# A minibinder against ribosomal protein uL13

The starting design is a 69-residue minibinder that lays a helix and a neighbouring strand against large ribosomal subunit protein uL13 from the Parcubacteria group.

Target sequence: MEHTTIEATGKKIGRLASEIAILLMGKNRPDFARNAIPNIKVKVTNASKISVTSKKMDNEVYKNYSGYPGGLKERPMKKVVADKGMKEVLRIAIKGMLPKNKLRDRMMKNLIISE

Starting binder: DDDFPEDVEVEVLEIFERDGKTWVRLRLRYGNYERIVEVEIEEEDDLEEIIFEVRLFYYPIFKDEIKNQ

A model of the two together, with the target as the first chain:
């Protein structure tokens, strides 16, 4: 069993998720096989410190019938993190990058994320 | 069932200035649901990265709205 630890502090979430997905698939290994799950565990530390560029996402523009300009300010990052945690957000991102087949959920079981 | 964040469609509608800052207006679609989102951007920001993050953070919001119908 191979173990890999990835420090998440300051890393961009999209790049981090892509890196982890490659490890879970074993694409970085010379013995990669599309129907095989590598014997590896991937541990991610400090997921709460991941860098998010879009944290200035402040507004949802909603044109209302009365003609008032503007919309409600919205903090989707804060809402999602409060409801689901940053580790779940990262898990969703990684799962979305894995092949959509029967092995995906098994690959995800090799992933451990800690805040 | 096995929906993914990339299933959220994102369209760049407009790049504009407001209050001395630059914004991008995005249309997000997931199934029959739609949101219009504005994100403040800076010169060094990667728009593709911002779009990925918007898709990722709004995906669970869309899923919750569908489940609560």
């Amino acid at each position: 069993m191979e173990h890999t630890t990835i420090e998440a502090t300051g890393k961009k979430i999209g790049r981090l998720a892509s890196e982890i997905a490659i490890l879970l698939m074993g694409k970085n290994r010379p013995d990669f096989a599309r129907n095989a799950i590598p014997n590896i565990k991937v541990k991610v530390t400090n997921a709460s410190k991941i860098s998010v560029t879009s944290k200035k996402m402040d507004n949802e523009v909603y044109k209302n019938y009365s003609g008032y300009p503007g919309g409600l300010k919205e903090r989707p990052m804060k809402k999602v993190v409060a409801d689901k945690g940053m580790k779940e957000v990262l898990r969703i991102a990684i799962k979305g990058m894995l092949p959509k087949n029967k092995l995906r959920d098994r690959m995800m079981k090799n992933l451990i994320i800690s805040e | 069932d096995d929906d993914f964040p990339e299933d959220v469609e994102v369209e760049v509608l407009e790049i504009f200035e407001r209050d001395g800052k630059t914004w991008v207006r995005l249309r997000l679609r997931y199934g029959n649901y739609e949101r219009i989102v504005e994100v403040e951007i800076e010169e060094e920001d990667d728009l593709e990265e911002i779009i990925f993050e918007v898709r990722l953070f709004y995906y669970p919001i869309f899923k919750d709205e569908i489940k609560n119908q």

All structures and binding effects described here are computed, and none has been measured.

The binder's helix sets Phe52, Leu56 and Phe57 into a hydrophobic surface that includes target Ile13, Met77, Val80, Val89, Ile92 and Met97. Near the start of that helix, Glu49 and Glu53 make polar contacts with target Lys12, Thr53 and Ser54. Alongside, the binder's third strand runs past target Lys56 to Val61, while its acidic N-terminal loop reaches target Lys100 and Arg104. Each trial edits the best design so far, called the parent sequence.

## Trial 1: Leu56→Phe

With Leu56→Phe, the binder is predicted to bind far more loosely, and the edit is dropped. Leu56 sits mid-helix, surrounded by target Ile13, Val89, Ile92 and Ala93. The phenylalanine variant cannot be placed reliably, so there are no new contacts to read. My inference is that the pocket has too little room for a rigid ring.

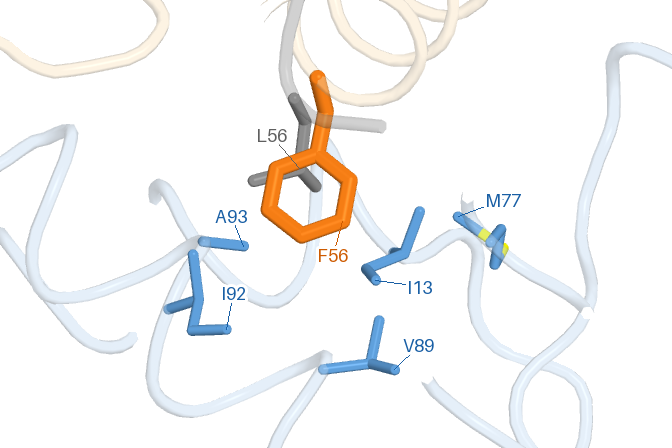
Leu56→Phe with the old side chain in gray, the new one in orange, and target Ile13, Met77, Val89, Ile92 and Ala93 in blue. The close-ups each come from a single predicted structure, whose polar contacts are dashed; the text goes by what most predictions agree on, which may be fewer bonds.

## Trial 2: Glu49→Tyr

Modelling suggests that Glu49→Tyr costs a great deal of affinity, so the parent sequence stands. The helix glutamate forms a salt bridge with target Lys12 and a hydrogen bond to target Thr53. With tyrosine, no trustworthy binding arrangement emerges. A bulky, uncharged ring probably cannot stand in for the carboxylate at this polar site.

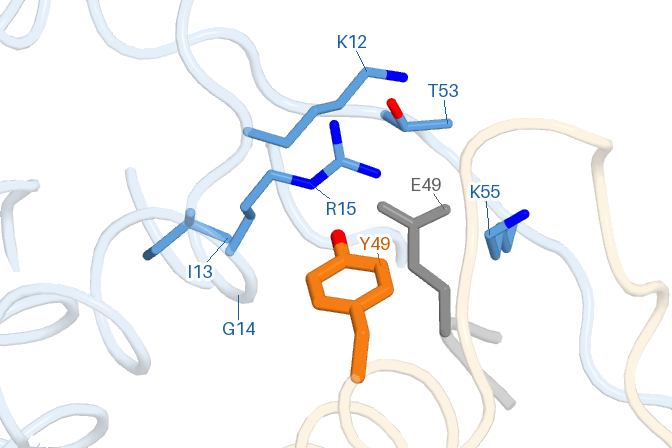
Glu49→Tyr beside target Lys12, Ile13, Gly14, Arg15 and Thr53.

## Trial 3: Glu38→Thr

I'd call Glu38→Thr neutral for predicted binding, and it is not kept. On the third strand, Glu38 rests against target Val61, whereas threonine only grazes target Asp58, Asn59 and Glu60. Binder Glu49 and Phe52 also lose their packing against target Lys12 and Ile13, respectively, at little apparent net cost.

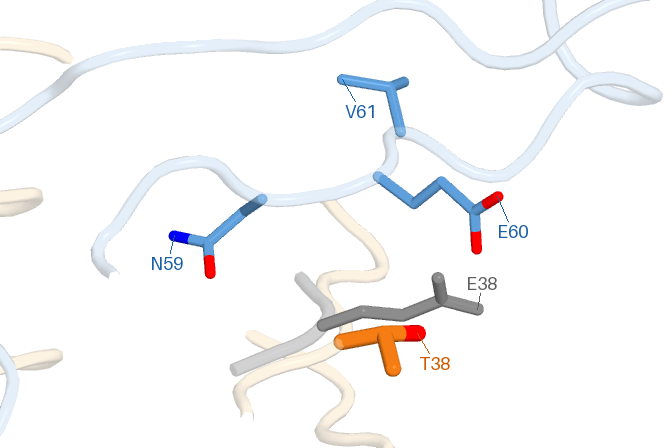
Glu38→Thr beside target Asn59, Glu60 and Val61.

## Trial 4: Pro60→Ile

With Pro60→Ile, the binder is predicted to bind more tightly, and this becomes the parent sequence. Proline touches target Val80 and Lys84; isoleucine keeps both and adds target Val89 and Ile92. The gain plausibly comes from covering more hydrophobic surface, and perhaps from restoring a backbone NH within the helix.

Elsewhere, binder Glu49 trades its hydrogen bond to target Thr53 for bonds to the backbone of target Ile13 and Gly14, and binder Glu53 gains one to Thr53. Binder Tyr58 lets go of target Glu74 and Pro76.

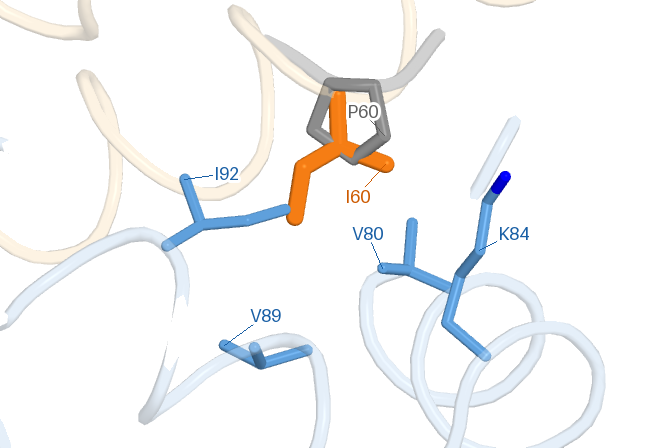
Pro60→Ile with target Val80, Lys84, Val89 and Ile92.

## Trial 5: Phe4→Thr

Modelling suggests that the binder gains affinity with Phe4→Thr, which is carried forward. In the N-terminal loop, phenylalanine lies against target Lys100 and Arg104, while threonine lies against Gly96 and Lys100. Binder Asp2 recovers the salt bridge to target Arg104 seen in the starting design, and binder Glu6 loses its bridge to Lys100. The smaller side chain may let the loop settle more comfortably on this basic patch.

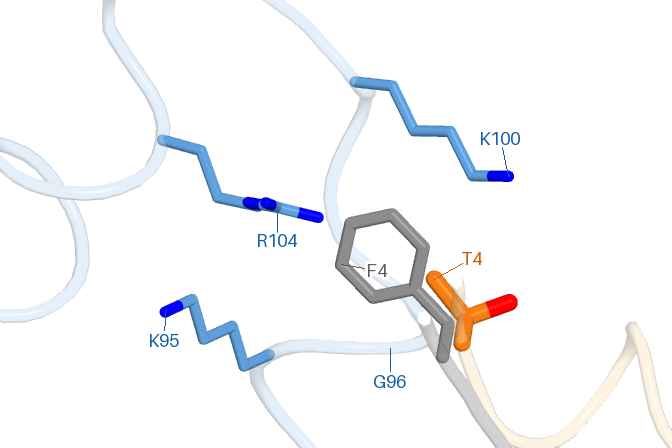
Phe4→Thr with target Lys95, Gly96, Lys100 and Arg104.

## Trial 6: Tyr33→Arg

I'd call Tyr33→Arg a draw in modelled binding, so tyrosine stays. From the third strand, Tyr33 leans on target Tyr68, while arginine finds no lasting partner. That aromatic contact seems to contribute little.

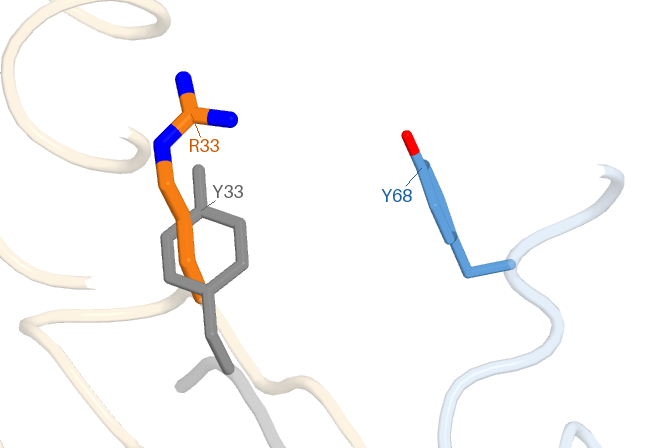
Tyr33→Arg near target Tyr68.

## Trial 7: Val37→Pro

With Val37→Pro, the binder is expected to bind much like the parent sequence, which is retained. This strand residue only brushes the target, at Glu60 and Val61 as valine and at Asp58 and Val61 as proline. Target Asp58 also gains a salt bridge from binder Arg18, packing from Trp23 and a backbone hydrogen bond from Glu38. Proline's poor fit to a strand may offset these additions.

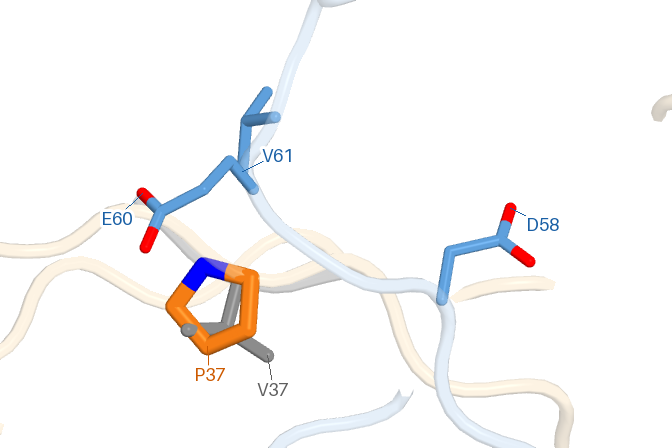
Val37→Pro beside target Asp58, Glu60 and Val61.

## Trial 8: Ile36→Tyr

Modelling suggests that affinity holds about level after Ile36→Tyr, and the edit is set aside. On the third strand, isoleucine skims target Val61, Tyr62 and Lys63, whereas tyrosine settles against Lys63. Binder Glu38 also comes close to target Glu60, and repulsion between the two acids could cancel any benefit.

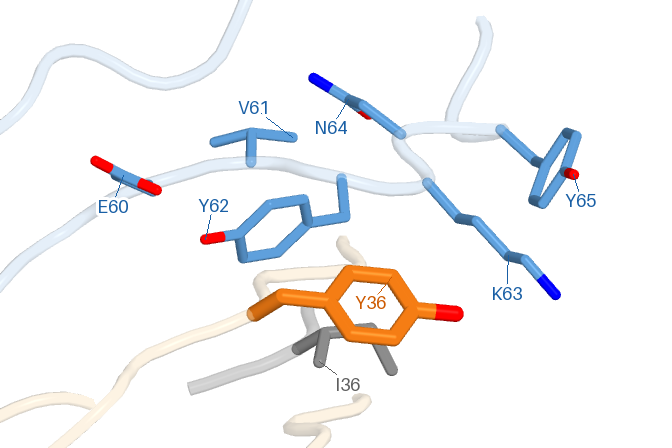
Ile36→Tyr along the target stretch from Glu60 to Tyr65.

## Trial 9: Glu65→Lys

I'd rate Glu65→Lys neutral for computed affinity, leaving the parent sequence unchanged. Near the end of the helix, glutamate lies against target Tyr68 and Leu72, and lysine holds neither. As in trial 6, contact with this target loop appears dispensable.

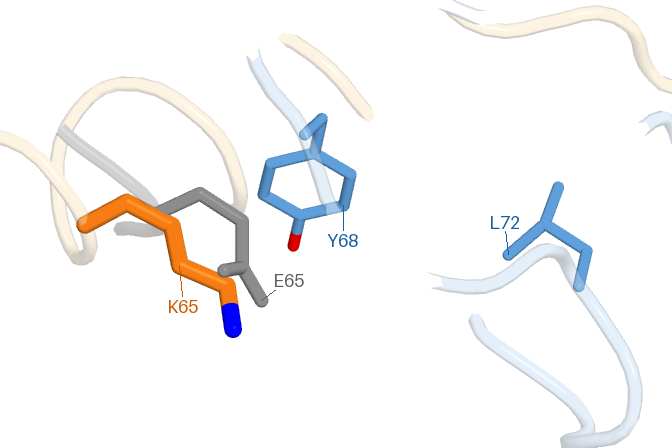
Glu65→Lys near target Tyr68 and Leu72.

## Trial 10: Asp7→Gly

With Asp7→Gly, predicted binding is about that of the parent sequence, so aspartate remains. This loop residue makes only glancing contact with target Lys100, and glycine makes none that persists. The salt bridge from binder Asp2 to target Arg104 also goes, which argues against it being the main source of the gain in trial 5.

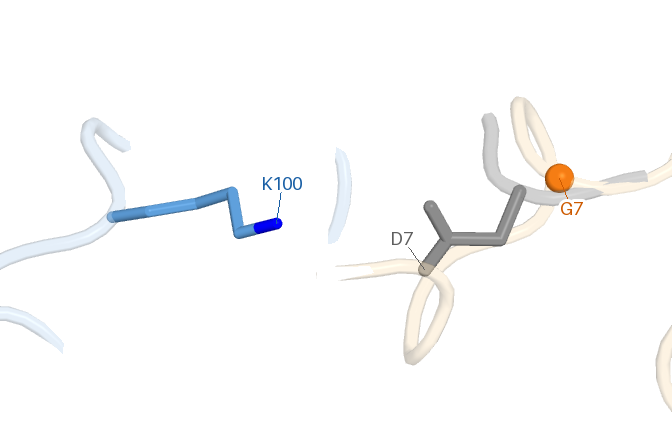
Asp7→Gly near target Lys100.

## Trial 11: Asp3→Trp + Glu40→Thr + Tyr58→Phe

Modelling suggests a large loss of affinity with Asp3→Trp + Glu40→Thr + Tyr58→Phe, and all three are discarded. Loop position 3 has no stable target contact before or after. Strand position 40 goes from grazing target Lys56 and Asn59 to grazing Lys56 alone.

The clearest change is on the helix, where Tyr58 hydrogen-bonds to target Glu60 and touches target Met77, while phenylalanine does neither. A new salt bridge from binder Asp7 to target Lys100 does not compensate. I suspect the missing hydroxyl, but no variant isolates it.

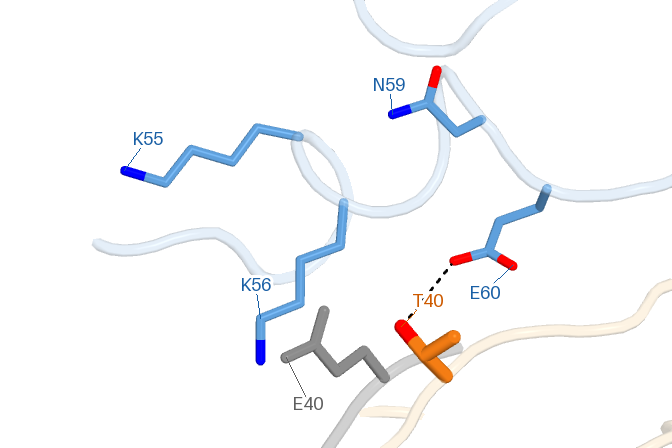
Glu40→Thr with target Lys55, Lys56, Asn59 and Glu60.

## Trial 12: Glu40→Gln

I'd call Glu40→Gln neutral for predicted binding, and the parent sequence stands. Glutamate's faint contacts with target Lys56 and Asn59 give way to a hydrogen bond with Asn59. Such a bond may be worth little if it merely replaces one to water.

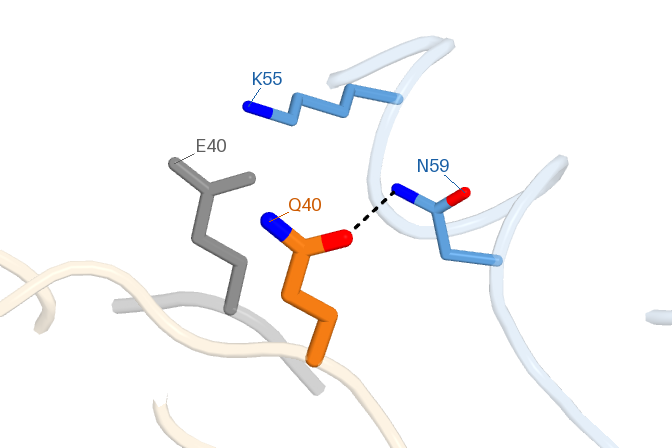
Glu40→Gln with target Lys55 and Asn59.

## Trial 13: Phe52→Leu

With Phe52→Leu, the binder is predicted to bind more loosely, so phenylalanine stays. From the helix, its ring spans target Ile13, Gly14, Ala93 and Met97. Leucine reaches only Gly14, and the binder shifts on the target. Binder Asp7 now pairs with target Lys100, and binder Arg18 and Trp23 engage target Asp58, but these apparently cannot replace the ring's broad hydrophobic coverage.

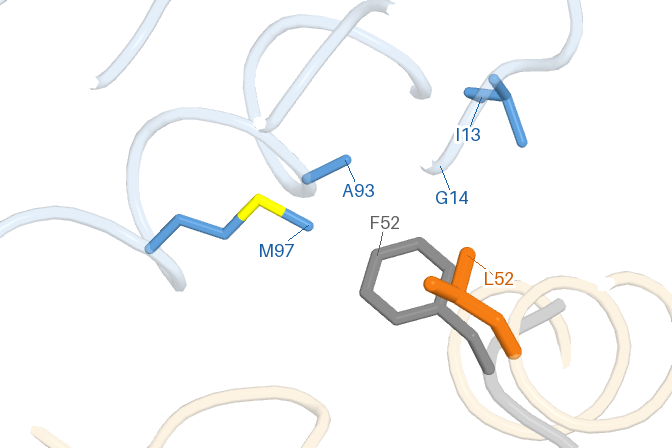
Phe52→Leu with target Ile13, Gly14, Ala93 and Met97.

## Trial 14: Ile50→Leu + Phe57→Tyr + Asp64→Ala

Modelling suggests that the binder loses affinity with Ile50→Leu + Phe57→Tyr + Asp64→Ala, and none of these helix edits is kept. Ile50 has no stable contact in the parent sequence, and leucine just reaches target Thr53. Phe57 nestles among target Val52, Met77, Val80, Val81 and Val89; tyrosine keeps only Met77 and Val80 while adding Met57. Alanine removes the salt bridge from Asp64 to target Lys84, though binder Asp7 gains one to target Lys100.

A hydroxyl in a greasy pocket is a likely cost, as is the lost charge pair, but this trial cannot separate them.

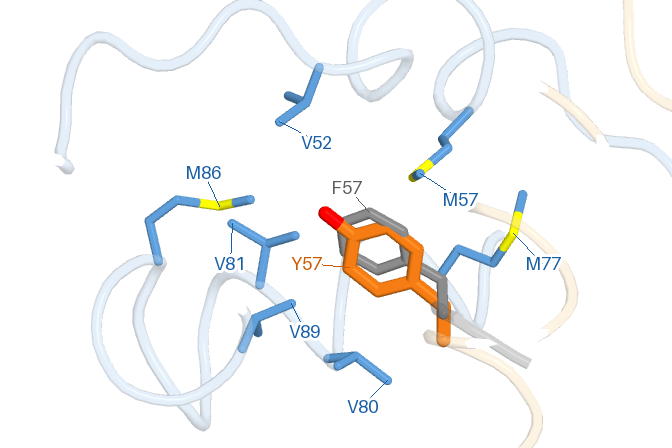
Phe57→Tyr among target Val52, Met57, Met77, Val80, Val81 and Val89.

## Trial 15: Glu40→Arg

I'd judge Glu40→Arg neutral for expected binding, and it is not adopted. Where glutamate skims target Lys56 and Asn59, arginine forms a salt bridge with target Glu60, and binder Pro5 comes to rest on target Ile92. Acidic, neutral and basic single variants fare alike at position 40, so charge there seems unimportant.

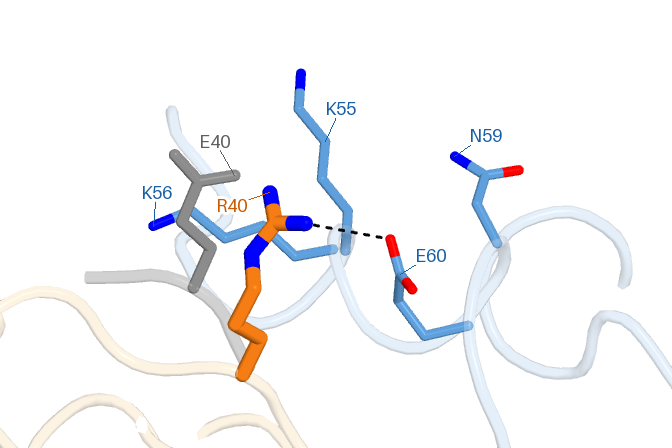
Glu40→Arg with target Lys55, Lys56, Asn59 and Glu60.

## Trial 16: Glu6→Phe + Glu40→Gln + Glu43→Pro

With Glu6→Phe + Glu40→Gln + Glu43→Pro, the binder is predicted to bind more tightly, and all three enter the parent sequence. In the N-terminal loop, Glu6 has no lasting partner, whereas phenylalanine covers target Gly96 and Met97. Position 40 goes from light contact to packing against target Lys56, with a hydrogen bond between their backbones. Loop position 43 makes no stable contact either way. Binder Glu38 adds a backbone hydrogen bond to target Asp58, and binder Asp2 loses its bridge to target Arg104.

Added hydrophobic contact and better strand pairing could both contribute. Glu40→Gln was neutral alone, so the gain seems to require at least one of the other edits.

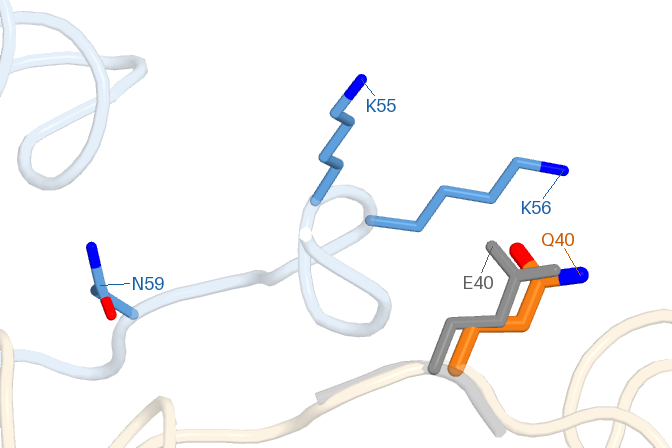
Glu40→Gln with target Lys55, Lys56 and Asn59.

## The final design

The best design comes from trial 16 and carries Phe4→Thr + Glu6→Phe + Glu40→Gln + Glu43→Pro + Pro60→Ile. It is predicted to bind far better than the starting design, and its interface is modelled with confidence.

Final binder: DDDTPFDVEVEVLEIFERDGKTWVRLRLRYGNYERIVEVQIEPEDDLEEIIFEVRLFYYIIFKDEIKNQ

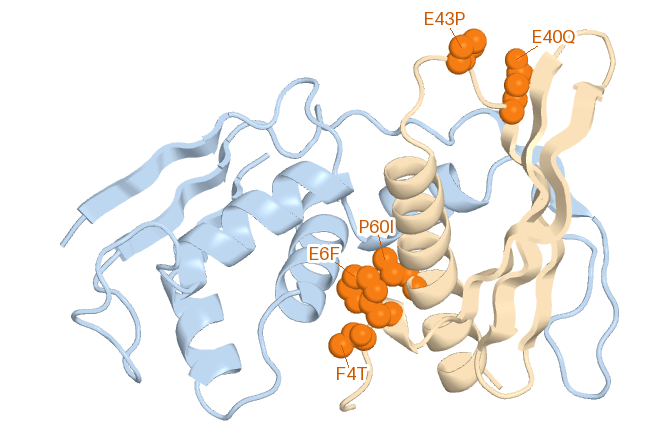
The whole final complex, with the target in pale blue, the binder in pale orange, and side chains that differ from the start as orange spheres.

## What this target wants from a binder

The predictions favor a helix with well-sized hydrophobic side chains: a broad ring at binder position 52, leucine at 56, isoleucine over proline at 60, and probably phenylalanine at 57. Beside this core they favor glutamate at 49, which in the final model hydrogen-bonds to the backbone of target Ile13 to Arg15. Binder Glu53 similarly holds target Thr53 and Ser54, though it was never varied. Binder Tyr58 and Asp64 look worth keeping, but as with Phe57, the evidence comes only from combined edits.

In the binder's N-terminal loop, the predictions favor a small threonine at 4 and possibly an aromatic ring at 6. The third strand pairs with the target through its backbone and tolerates the single edits tried at 33, 36, 37, 38 and 40 without improving.

The changes to avoid, on these predictions, are a bulky ring at 49 or 56, a smaller side chain at 52, and giving up core packing in exchange for peripheral salt bridges.